Our target was a Paenibacillaceae protein with a nitrile hydratase alpha/thiocyanate hydrolase gamma domain, represented by this sequence: MSINQMHMNQIVQRAWEDATFKEKLLADPKAAIKELLGISIPDHIQLTTIEEKLNQYVLVLPPNPSEVVKDTPVAKKGVWH

Our starting binder was an antibody Fv, with these heavy and light variable domains: VH: QVQLVQSGAEVKKPGSSVKVSCKASGGSIKKFLISWVRQAPGQGLEWMGWIFPASRATNYAQKFQGRVIITADESSNTAYMELNSLKSEDTAVYYCAKGEIDGLDPLFGNNLGALDIWGQGTMVTVSS VL: DIVLTQTPLSLPVSLGDQASISCRSSQSLLDSDDDNTLHWYLQKPGQSPKLLIYKISNRASGVPDRFSGSGSGTDFTLKISRVEAEDLGVYFCSQENDDDTITFGAGTKLELK

Predicted structure:
């Protein structure tokens, strides 16, 4: 399991166990992640959280590869939503 | 800039444990991924595991799973590797090394980088 | 896990020679996200390993330009254009697996004839 997956699992597990953390994560994910993991996400990064519910799905449209600007790292091993 | 200084050599009996320290200077260990690598006399390099101290995430090589414990203490800026149930084949030099994750976020960025800064090594001798 | 096979295991040279060291991976290191995880280290006698080349071809800080790395897929090469006495020692390649574990090649000893 990669470090990115380990961190994602920690965030999800805490949100399942602690409704107060889940509310913070949905409202202000950077602050919630900083509090949980000590990880500071840079100000120029936009982070959106969406709670999947029963019979609700999220379609994530990646950027067109021909239009990608190389100033932001692309994830090596999967997509973070 | 960043330096890693390890604890001194140790002589241990089979069945005992060893805990090697790795103190960083020139930067906070919470920003580093710290790996432990060992080298038996006349042999190659063997990766044992890493820790990301900020989150306490760890990963261990399968060979050492259940015997190795890697920890960090942010207040002393020190990482530790503890190896339990020592055998004579655990006689080796143990290195700590900093992974390069500059410009990477351990949540969204690339995985690891190369090991760019190494400690001086700690000789651990296991003999009866 | 990916196995790295280095050849030769011992490389006798004279000072001033060109040297070439091979690292071959058991699986391609090029996957869909263009992940370059192949690195080179030098361990001089009695010293800790030092990073030489990261991500196939990038020289680490302070590494002379006589060192170059190349390759793709499964085949990677470290070249030294003119061997100097301070270049003697053991060269290791390494890579990161998908689960962020690390493997090393067995090493290539660069030594005088």
């Amino acid at each position: 399991m990669s470090i990115n997956q380990m961190h994602m699992n920690q965030i999800v597990q805490r949100a399942w166990e602690d409704a107060t953390f889940k509310e913070k994560l949905l409202a202000d994910p950077k602050a919630a992640i900083k509090e949980l993991l000590g990880i500071s996400i840079p100000d120029h990064i936009q982070l959106t959280t969406i709670e999947e519910k029963l019979n609700q799905y999220v379609l994530v449209l990646p950027p067109n590869p021909s239009e990608v600007v190389k100033d932001t790292p692309v994830a090596k091993k999967g997509v973070w939503h | 800039q960043v330096q890693l200084v390890q604890s001194g050599a140790e002589v241990k009996k089979p069945g005992s444990s060893v805990k090697v320290s790795c103190k960083a200077s020139g930067g906070s260990i919470k920003k580093f991924l710290i790996s432990w690598v060992r080298q038996a006399p006349g042999q190659g390099l063997e990766w044992m595991g890493w820790i990301f101290p900020a989150s306490r995430a760890t990963n261990y090589a399968q060979k050492f799973q259940g015997r190795v414990i890697i920890t960090a203490d942010e207040s002393s800026n020190t990482a530790y590797m503890e190896l339990n149930s020592l055998k004579s084949e655990d006689t080796a030099v143990y290195y700590c090394a900093k992974g390069e994750i500059d410009g990477l976020d351990p949540l969204f960025g690339n995985n690891l980088g190369a090991l760019d800064i190494w400690g001086q090594g700690t000789m651990v001798t296991v003999s009866s | 896990d990916i196995v790295l096979t280095q050849t030769p295991l011992s490389l006798p040279v004279s000072l001033g020679d060109q040297a070439s060291i091979s690292c071959r991976s058991s699986q391609s290191l090029l996957d869909s996200d263009d992940d370059n995880t192949l690195h080179w280290y030098l361990q001089k006698p009695g010293q800790s390993p030092k990073l030489l080349i990261y991500k196939i071809s990038n020289r680490a800080s302070g590494v002379p330009d006589r060192f170059s790395g190349s390759g793709s897929g499964t085949d990677f090469t470290l070249k030294i254009s003119r061997v100097e006495a301070e270049d003697l020692g053991v060269y290791f390649c390494s890579q990161e697996n998908d689960d962020d574990t690390i493997t090393f090649g067995a090493g290539t000893k660069l030594e005088l004839k």

The site took in the target's N-terminal stretch, including I3, M6 and H7 on a helix, a largely hydrophobic run from I33 to L47, and C-terminal residues such as K76 and W80. I'll mark binder residues as heavy or light, numbered sequentially along each chain. Every structure, gain, loss and tie you'll hear about was computed rather than measured.

At the outset, heavy W50, F52, S55 and N59 of CDR-H2 lay against the target's N-terminal helix. Heavy P106, L107 and F108 of CDR-H3 reached the hydrophobic run, while light D99 and D100 of CDR-L3 met the target's first residues.

For the first variant, heavy N111Y/light D100L, predicted affinity fell sharply relative to the start. Light D100 had rested on target S2 and hydrogen-bonded to the backbone of target I3, while heavy N111 had grazed target K76. Leucine cannot make that side-chain bond, but with two changes and no reliable placement of the variant, the cause stayed open.

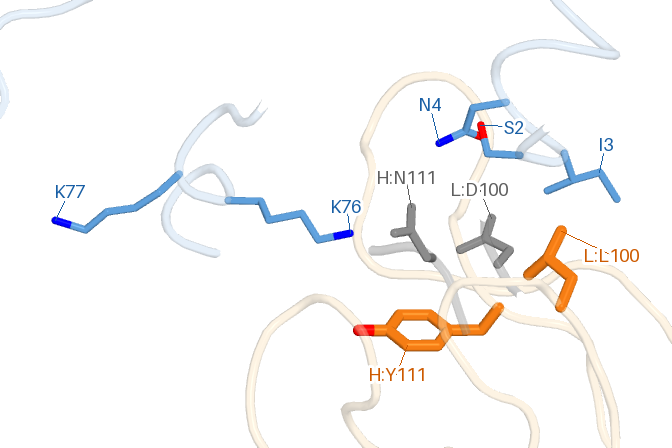
Light D100L and heavy N111Y are shown near target S2, I3, K76 and K77, with old side chains gray, new ones orange and target residues blue. Throughout, dashed lines are the polar contacts of just the one model drawn; only those that persist from model to model count as bonds in the text.

The heavy I101V variant was predicted to be affinity-preserving. Neither side chain at this CDR-H3 position held a lasting contact. The pose moved, with heavy F52 reaching target I39 and heavy F108 leaving target W80, perhaps an even trade. The start remained the running best.

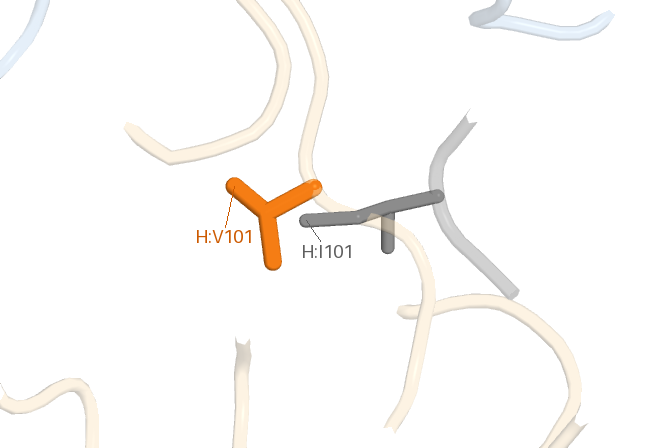
Heavy I101V is shown, with no target residue close enough to draw.

For heavy F32L/light D100N, the computed verdict was strongly unfavorable. Heavy F32, in CDR-H1, had made no persistent contact, whereas light D100 had held target S2 and I3. The variant could not be positioned with confidence, so its contacts offered no explanation.

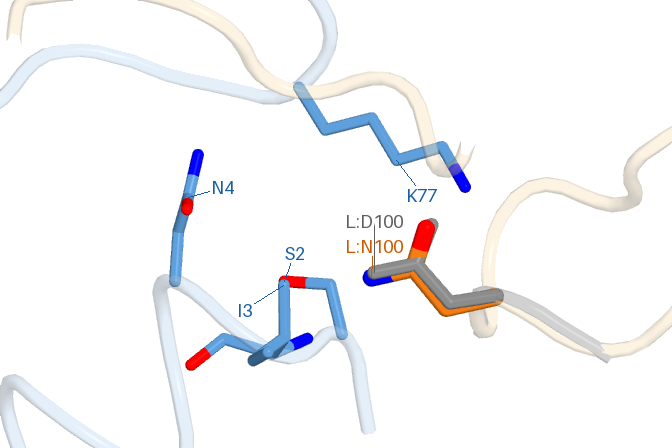
Light D100N is laid onto the earlier design's pose, beside target S2, I3, N4 and K77.

Modelling heavy G103D/P106L suggested better binding. Within CDR-H3, heavy D103 now lay against target S40, where glycine had made no regular contact. Heavy L106 kept proline's packing on target H7 and I39 and its backbone hydrogen bond to H7, though not its contact with I3. Nearby, heavy L104 gained target I45, and heavy L107 lost a backbone bond to target N4.

Replacing glycine and proline alters the shapes a loop can adopt, so this loop may have fitted the target's I39 to I45 stretch better. Neither change could be credited alone, and both entered the running best.

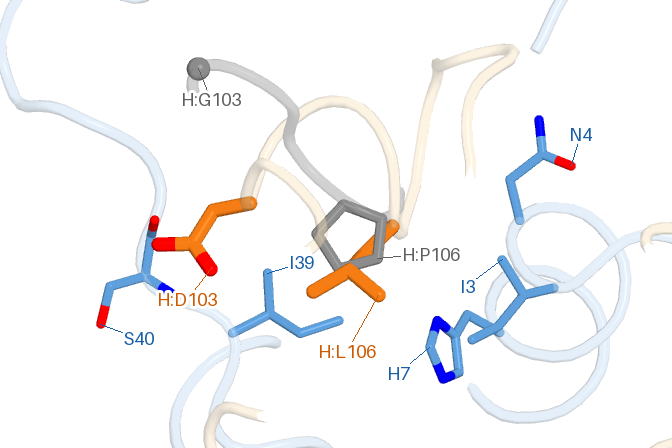
Heavy G103D/P106L is shown with target I3, H7, I39 and S40.

With heavy F32L/light T37S, modelled binding appeared unaffected. These CDR-H1 and CDR-L1 positions had no sustained contact before or after. Heavy L106 picked up target I3 without evident benefit, and neither change was kept.

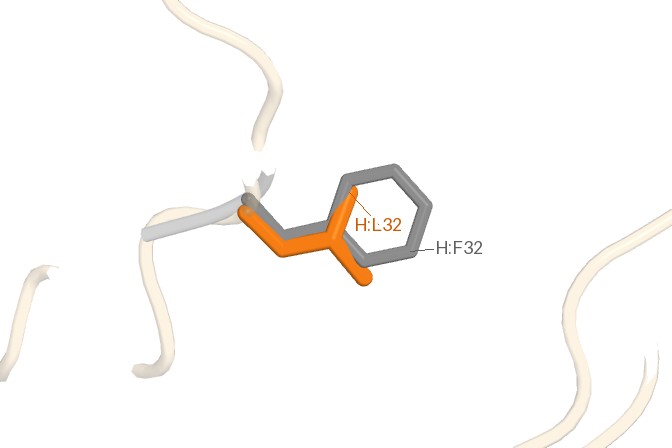
Heavy F32L is shown without target residues, none being near enough.

Bearing heavy K31S/light D100N, the binder was expected to bind about as strongly as the running best, which stood. Heavy K31, in CDR-H1, had only brushed target G38, and serine gave that up. Light N100 preserved both the packing on target S2 and the bond to the I3 backbone. In this background, hydrogen bonding seemed to matter more than negative charge.

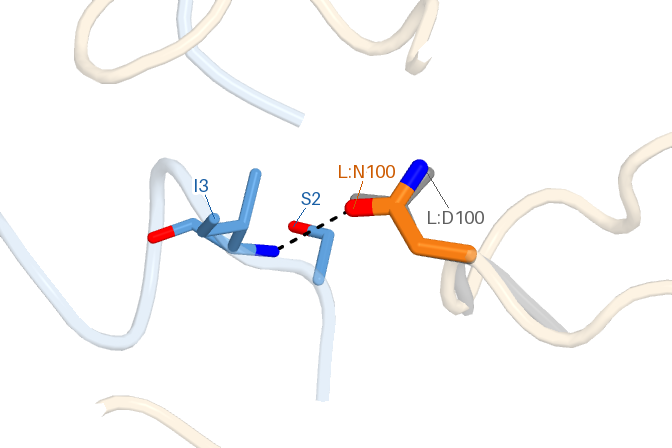
Light D100N is shown beside target S2 and I3.

For the heavy F108A/light D99Y variant, predicted affinity dropped steeply. Heavy F108 had pressed against target L47, whereas alanine merely skimmed target N4. Light position 99 stayed at the fringe of target M1 and S2 with either side chain. Losing the ring's hydrophobic packing seemed the likelier cause, although that change was not isolated.

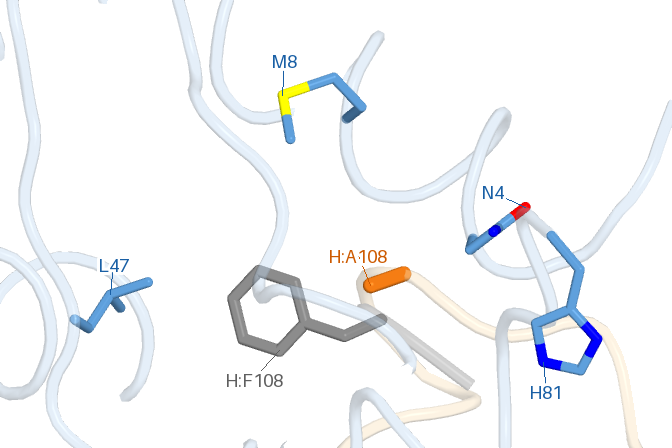
Heavy F108A is shown with target N4, M8, L47 and H81.

The light T37S variant was computed to be affinity-preserving. Neither threonine nor serine engaged the target steadily, so the missing methyl group probably mattered little. Heavy L106 again reached target I3, and the running best stayed the same.

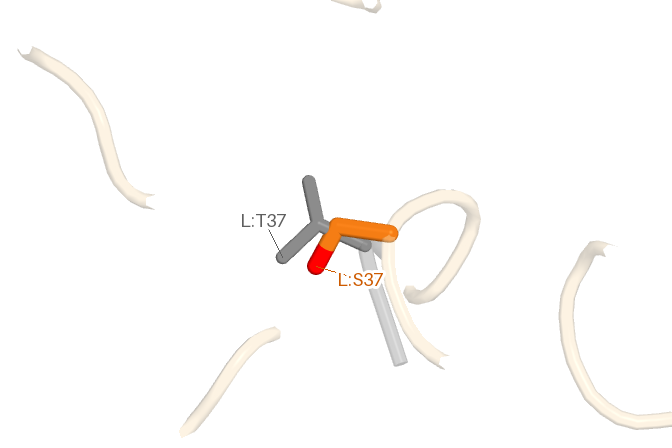
Light T37S is shown, with no target residue in drawing range.

For heavy I101V/N110G, the predicted verdict was favorable. Heavy I101 had lightly touched target I3 and heavy N110 had leaned on target K77, yet neither replacement held a contact. Heavy G109 also lost its backbone bond to target N4. Heavy L106 gained target I3, but it had done so in neutral variants too.

So the contacts did not explain the gain. Glycine may have eased the CDR-H3 backbone, though it was never tried alone. Both changes joined the running best.

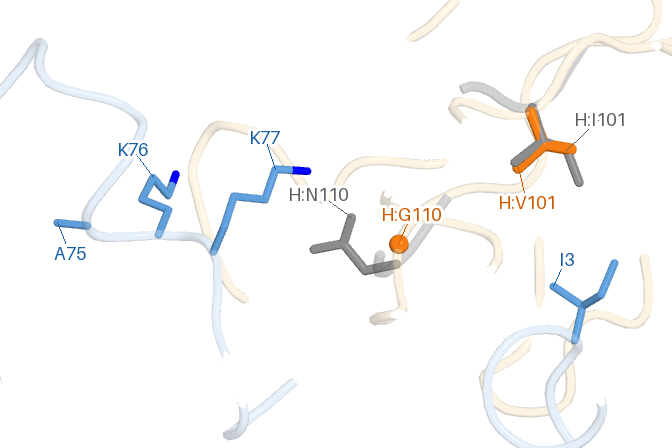
Heavy I101V/N110G is shown with target I3, A75, K76 and K77.

Modelling light D34S/D100N suggested essentially unchanged binding. Serine in CDR-L1 gave up the aspartate's contact with target K76, while light N100 again held target S2 and the I3 backbone. Heavy S55 gained packing on target L37, and heavy N59 bonded to the backbone of target M1. The lysine contact was apparently dispensable or compensated, and the pair was not carried forward.

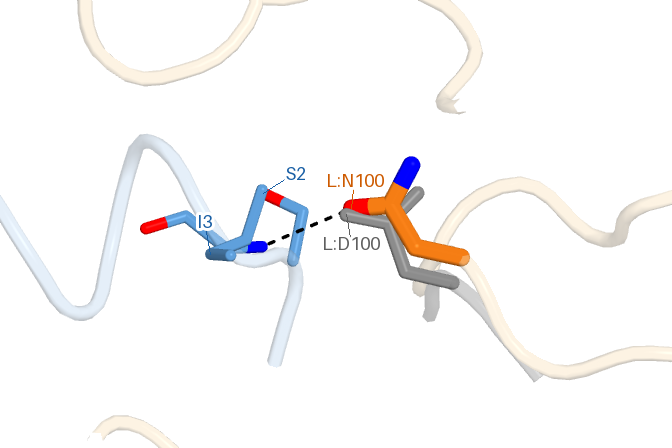
Light D100N appears next to target S2 and I3.

With light D100Y, predicted binding appeared greatly diminished. Tyrosine lay against target S2 and I3 but made no hydrogen bond to the I3 backbone, and heavy N59 came away from target M6. This single change suggested that a bulky ring could not stand in for a short polar group placed against the target's backbone.

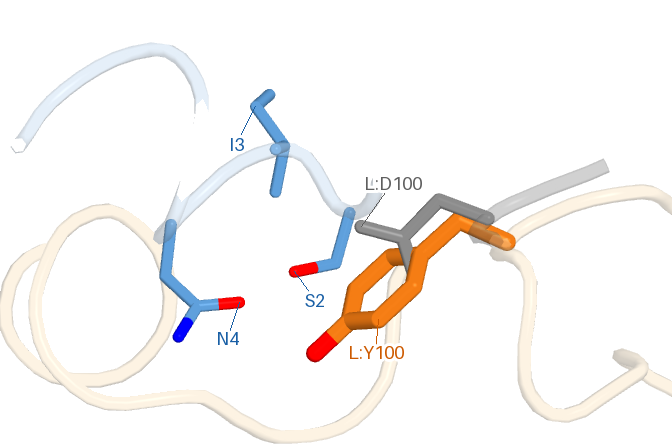
Light D100Y is shown with target S2, I3 and N4.

Bearing light D99S/D100T, the binder was predicted to bind less strongly. Light T100 still touched target S2 but lost the bond to I3. Light S99 formed a main-chain hydrogen bond with the backbone of target I3, where aspartate had only grazed M1 and S2, and heavy L112 also reached target I3. These additions may have partly made up for the lost bond.

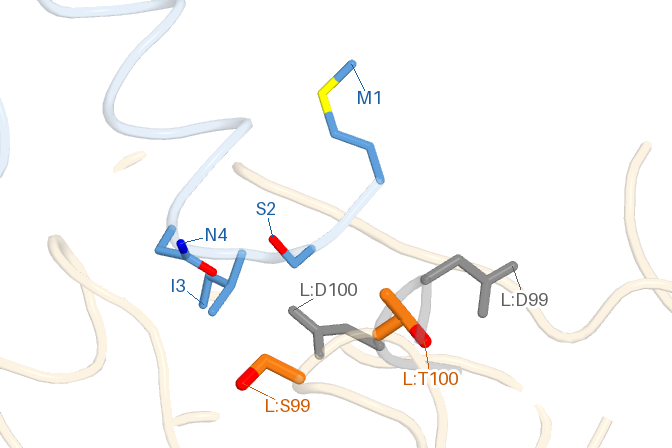
Light D99S/D100T is shown with target M1, S2, I3 and N4.

For the heavy D103W variant, computed affinity rose relative to the running best. Aspartate had sat against target I39 and S40, whereas tryptophan covered target I41, P42 and I45. Its broad ring plausibly suited that nonpolar patch, taking over the P42 and I45 contacts from heavy L104.

In CDR-H2, heavy A54 gained target G38, and heavy S55 gained target L37 while losing a backbone hydrogen bond to target Q10. This variant became the running best.

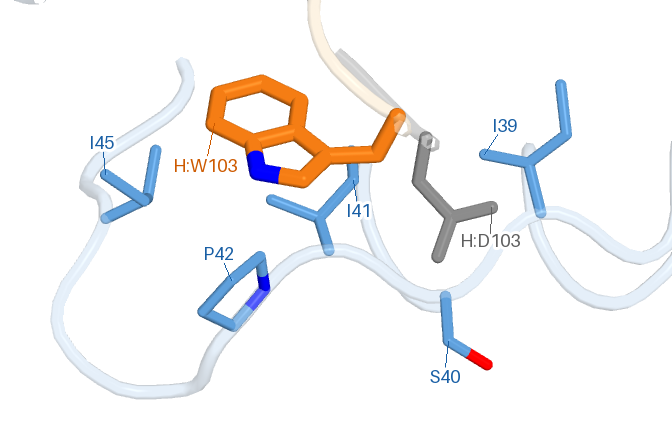
Heavy D103W is shown with target I39, S40, I41, P42 and I45.

The heavy L107P/L112E variant was predicted to be strongly affinity-lowering. Heavy L107 had nestled among target I33, I39 and I41, and heavy L112 had just reached target I3. No dependable pose emerged. Proline could have cost packing and distorted the loop, or glutamate could have brought charge too near a nonpolar surface.

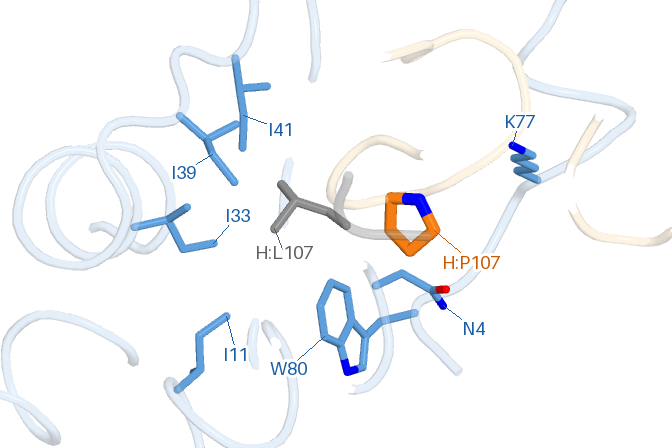
Heavy L107P is laid onto the earlier design's pose, among target I11, I33, I39, I41 and W80.

For heavy S55A/F108E, the modelled verdict was very unfavorable. Heavy S55 had hydrogen-bonded to target H7 and touched L37, while heavy F108 had lain against target L47 and W80. The variant's placement was too uncertain to read. Losing the hydroxyl, or putting a charge in place of the ring, might each have hurt.

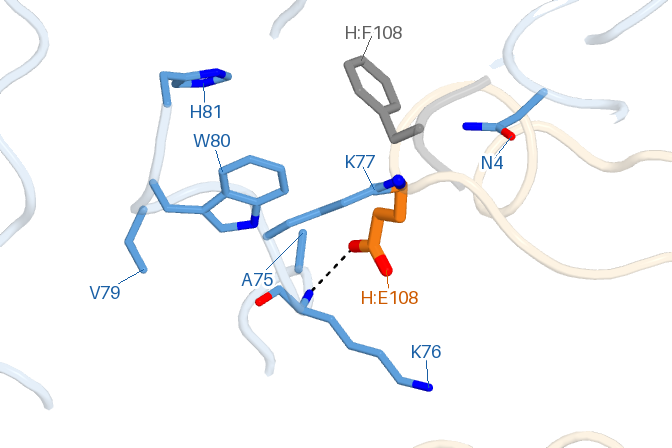
Heavy F108E is shown with target N4, K76, K77, W80 and H81.

Modelling heavy L104I/light D100W suggested much poorer binding. Heavy L104 had only skimmed target P73, and isoleucine held no contact. Light W100, like tyrosine before it, covered target S2 and I3 without the backbone bond. Heavy A57 gained target I3, but heavy F108 lost target L47. The parallel with tyrosine pointed toward the light change, without proving it.

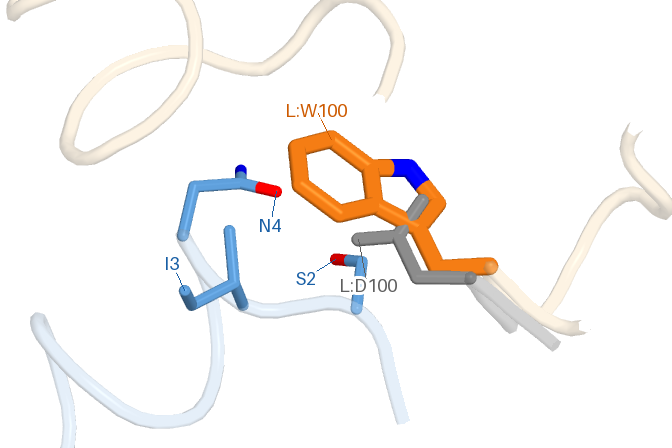
Light D100W is shown with target S2, I3 and N4.

The best design overall carried heavy I101V/G103W/P106L/N110G with an unchanged light chain, and it was predicted to bind far better than the start, with a confidently modelled interface. This was its sequence: VH: QVQLVQSGAEVKKPGSSVKVSCKASGGSIKKFLISWVRQAPGQGLEWMGWIFPASRATNYAQKFQGRVIITADESSNTAYMELNSLKSEDTAVYYCAKGEVDWLDLLFGGNLGALDIWGQGTMVTVSS VL: DIVLTQTPLSLPVSLGDQASISCRSSQSLLDSDDDNTLHWYLQKPGQSPKLLIYKISNRASGVPDRFSGSGSGTDFTLKISRVEAEDLGVYFCSQENDDDTITFGAGTKLELK

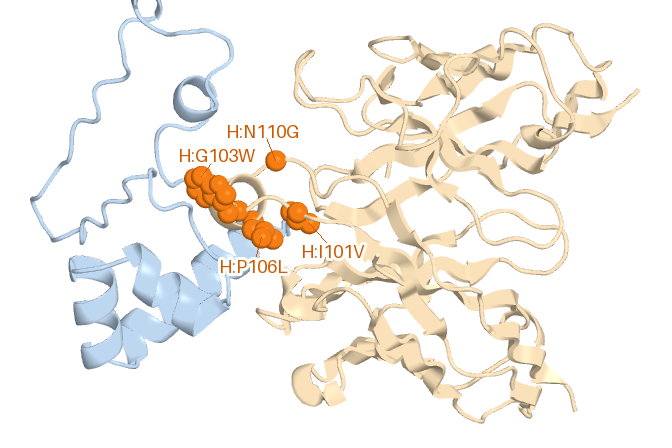
The whole final complex is shown with the target pale blue, the binder pale orange and side chains that differ from the start as orange spheres.

So what did this target want? The predictions favored large hydrophobic side chains along CDR-H3: heavy W103 on target I41, P42 and I45, heavy L106 on target I3, H7 and I39, heavy L107 among target I33, I39 and I41, and heavy F108 on target L47 and W80. The smaller heavy V101 and G110 were favored as a pair. On the target's N-terminal helix, the best model retained aromatic heavy W50 and F52, neither ever varied, and the hydrogen bond from heavy S55 to target H7.

At light position 100, the predictions favored a short side chain bonded to the backbone of target I3: aspartate or, less consistently, asparagine. They argued against aromatic bulk there and, on the evidence of paired changes, against proline at heavy 107 and alanine or glutamate at heavy 108.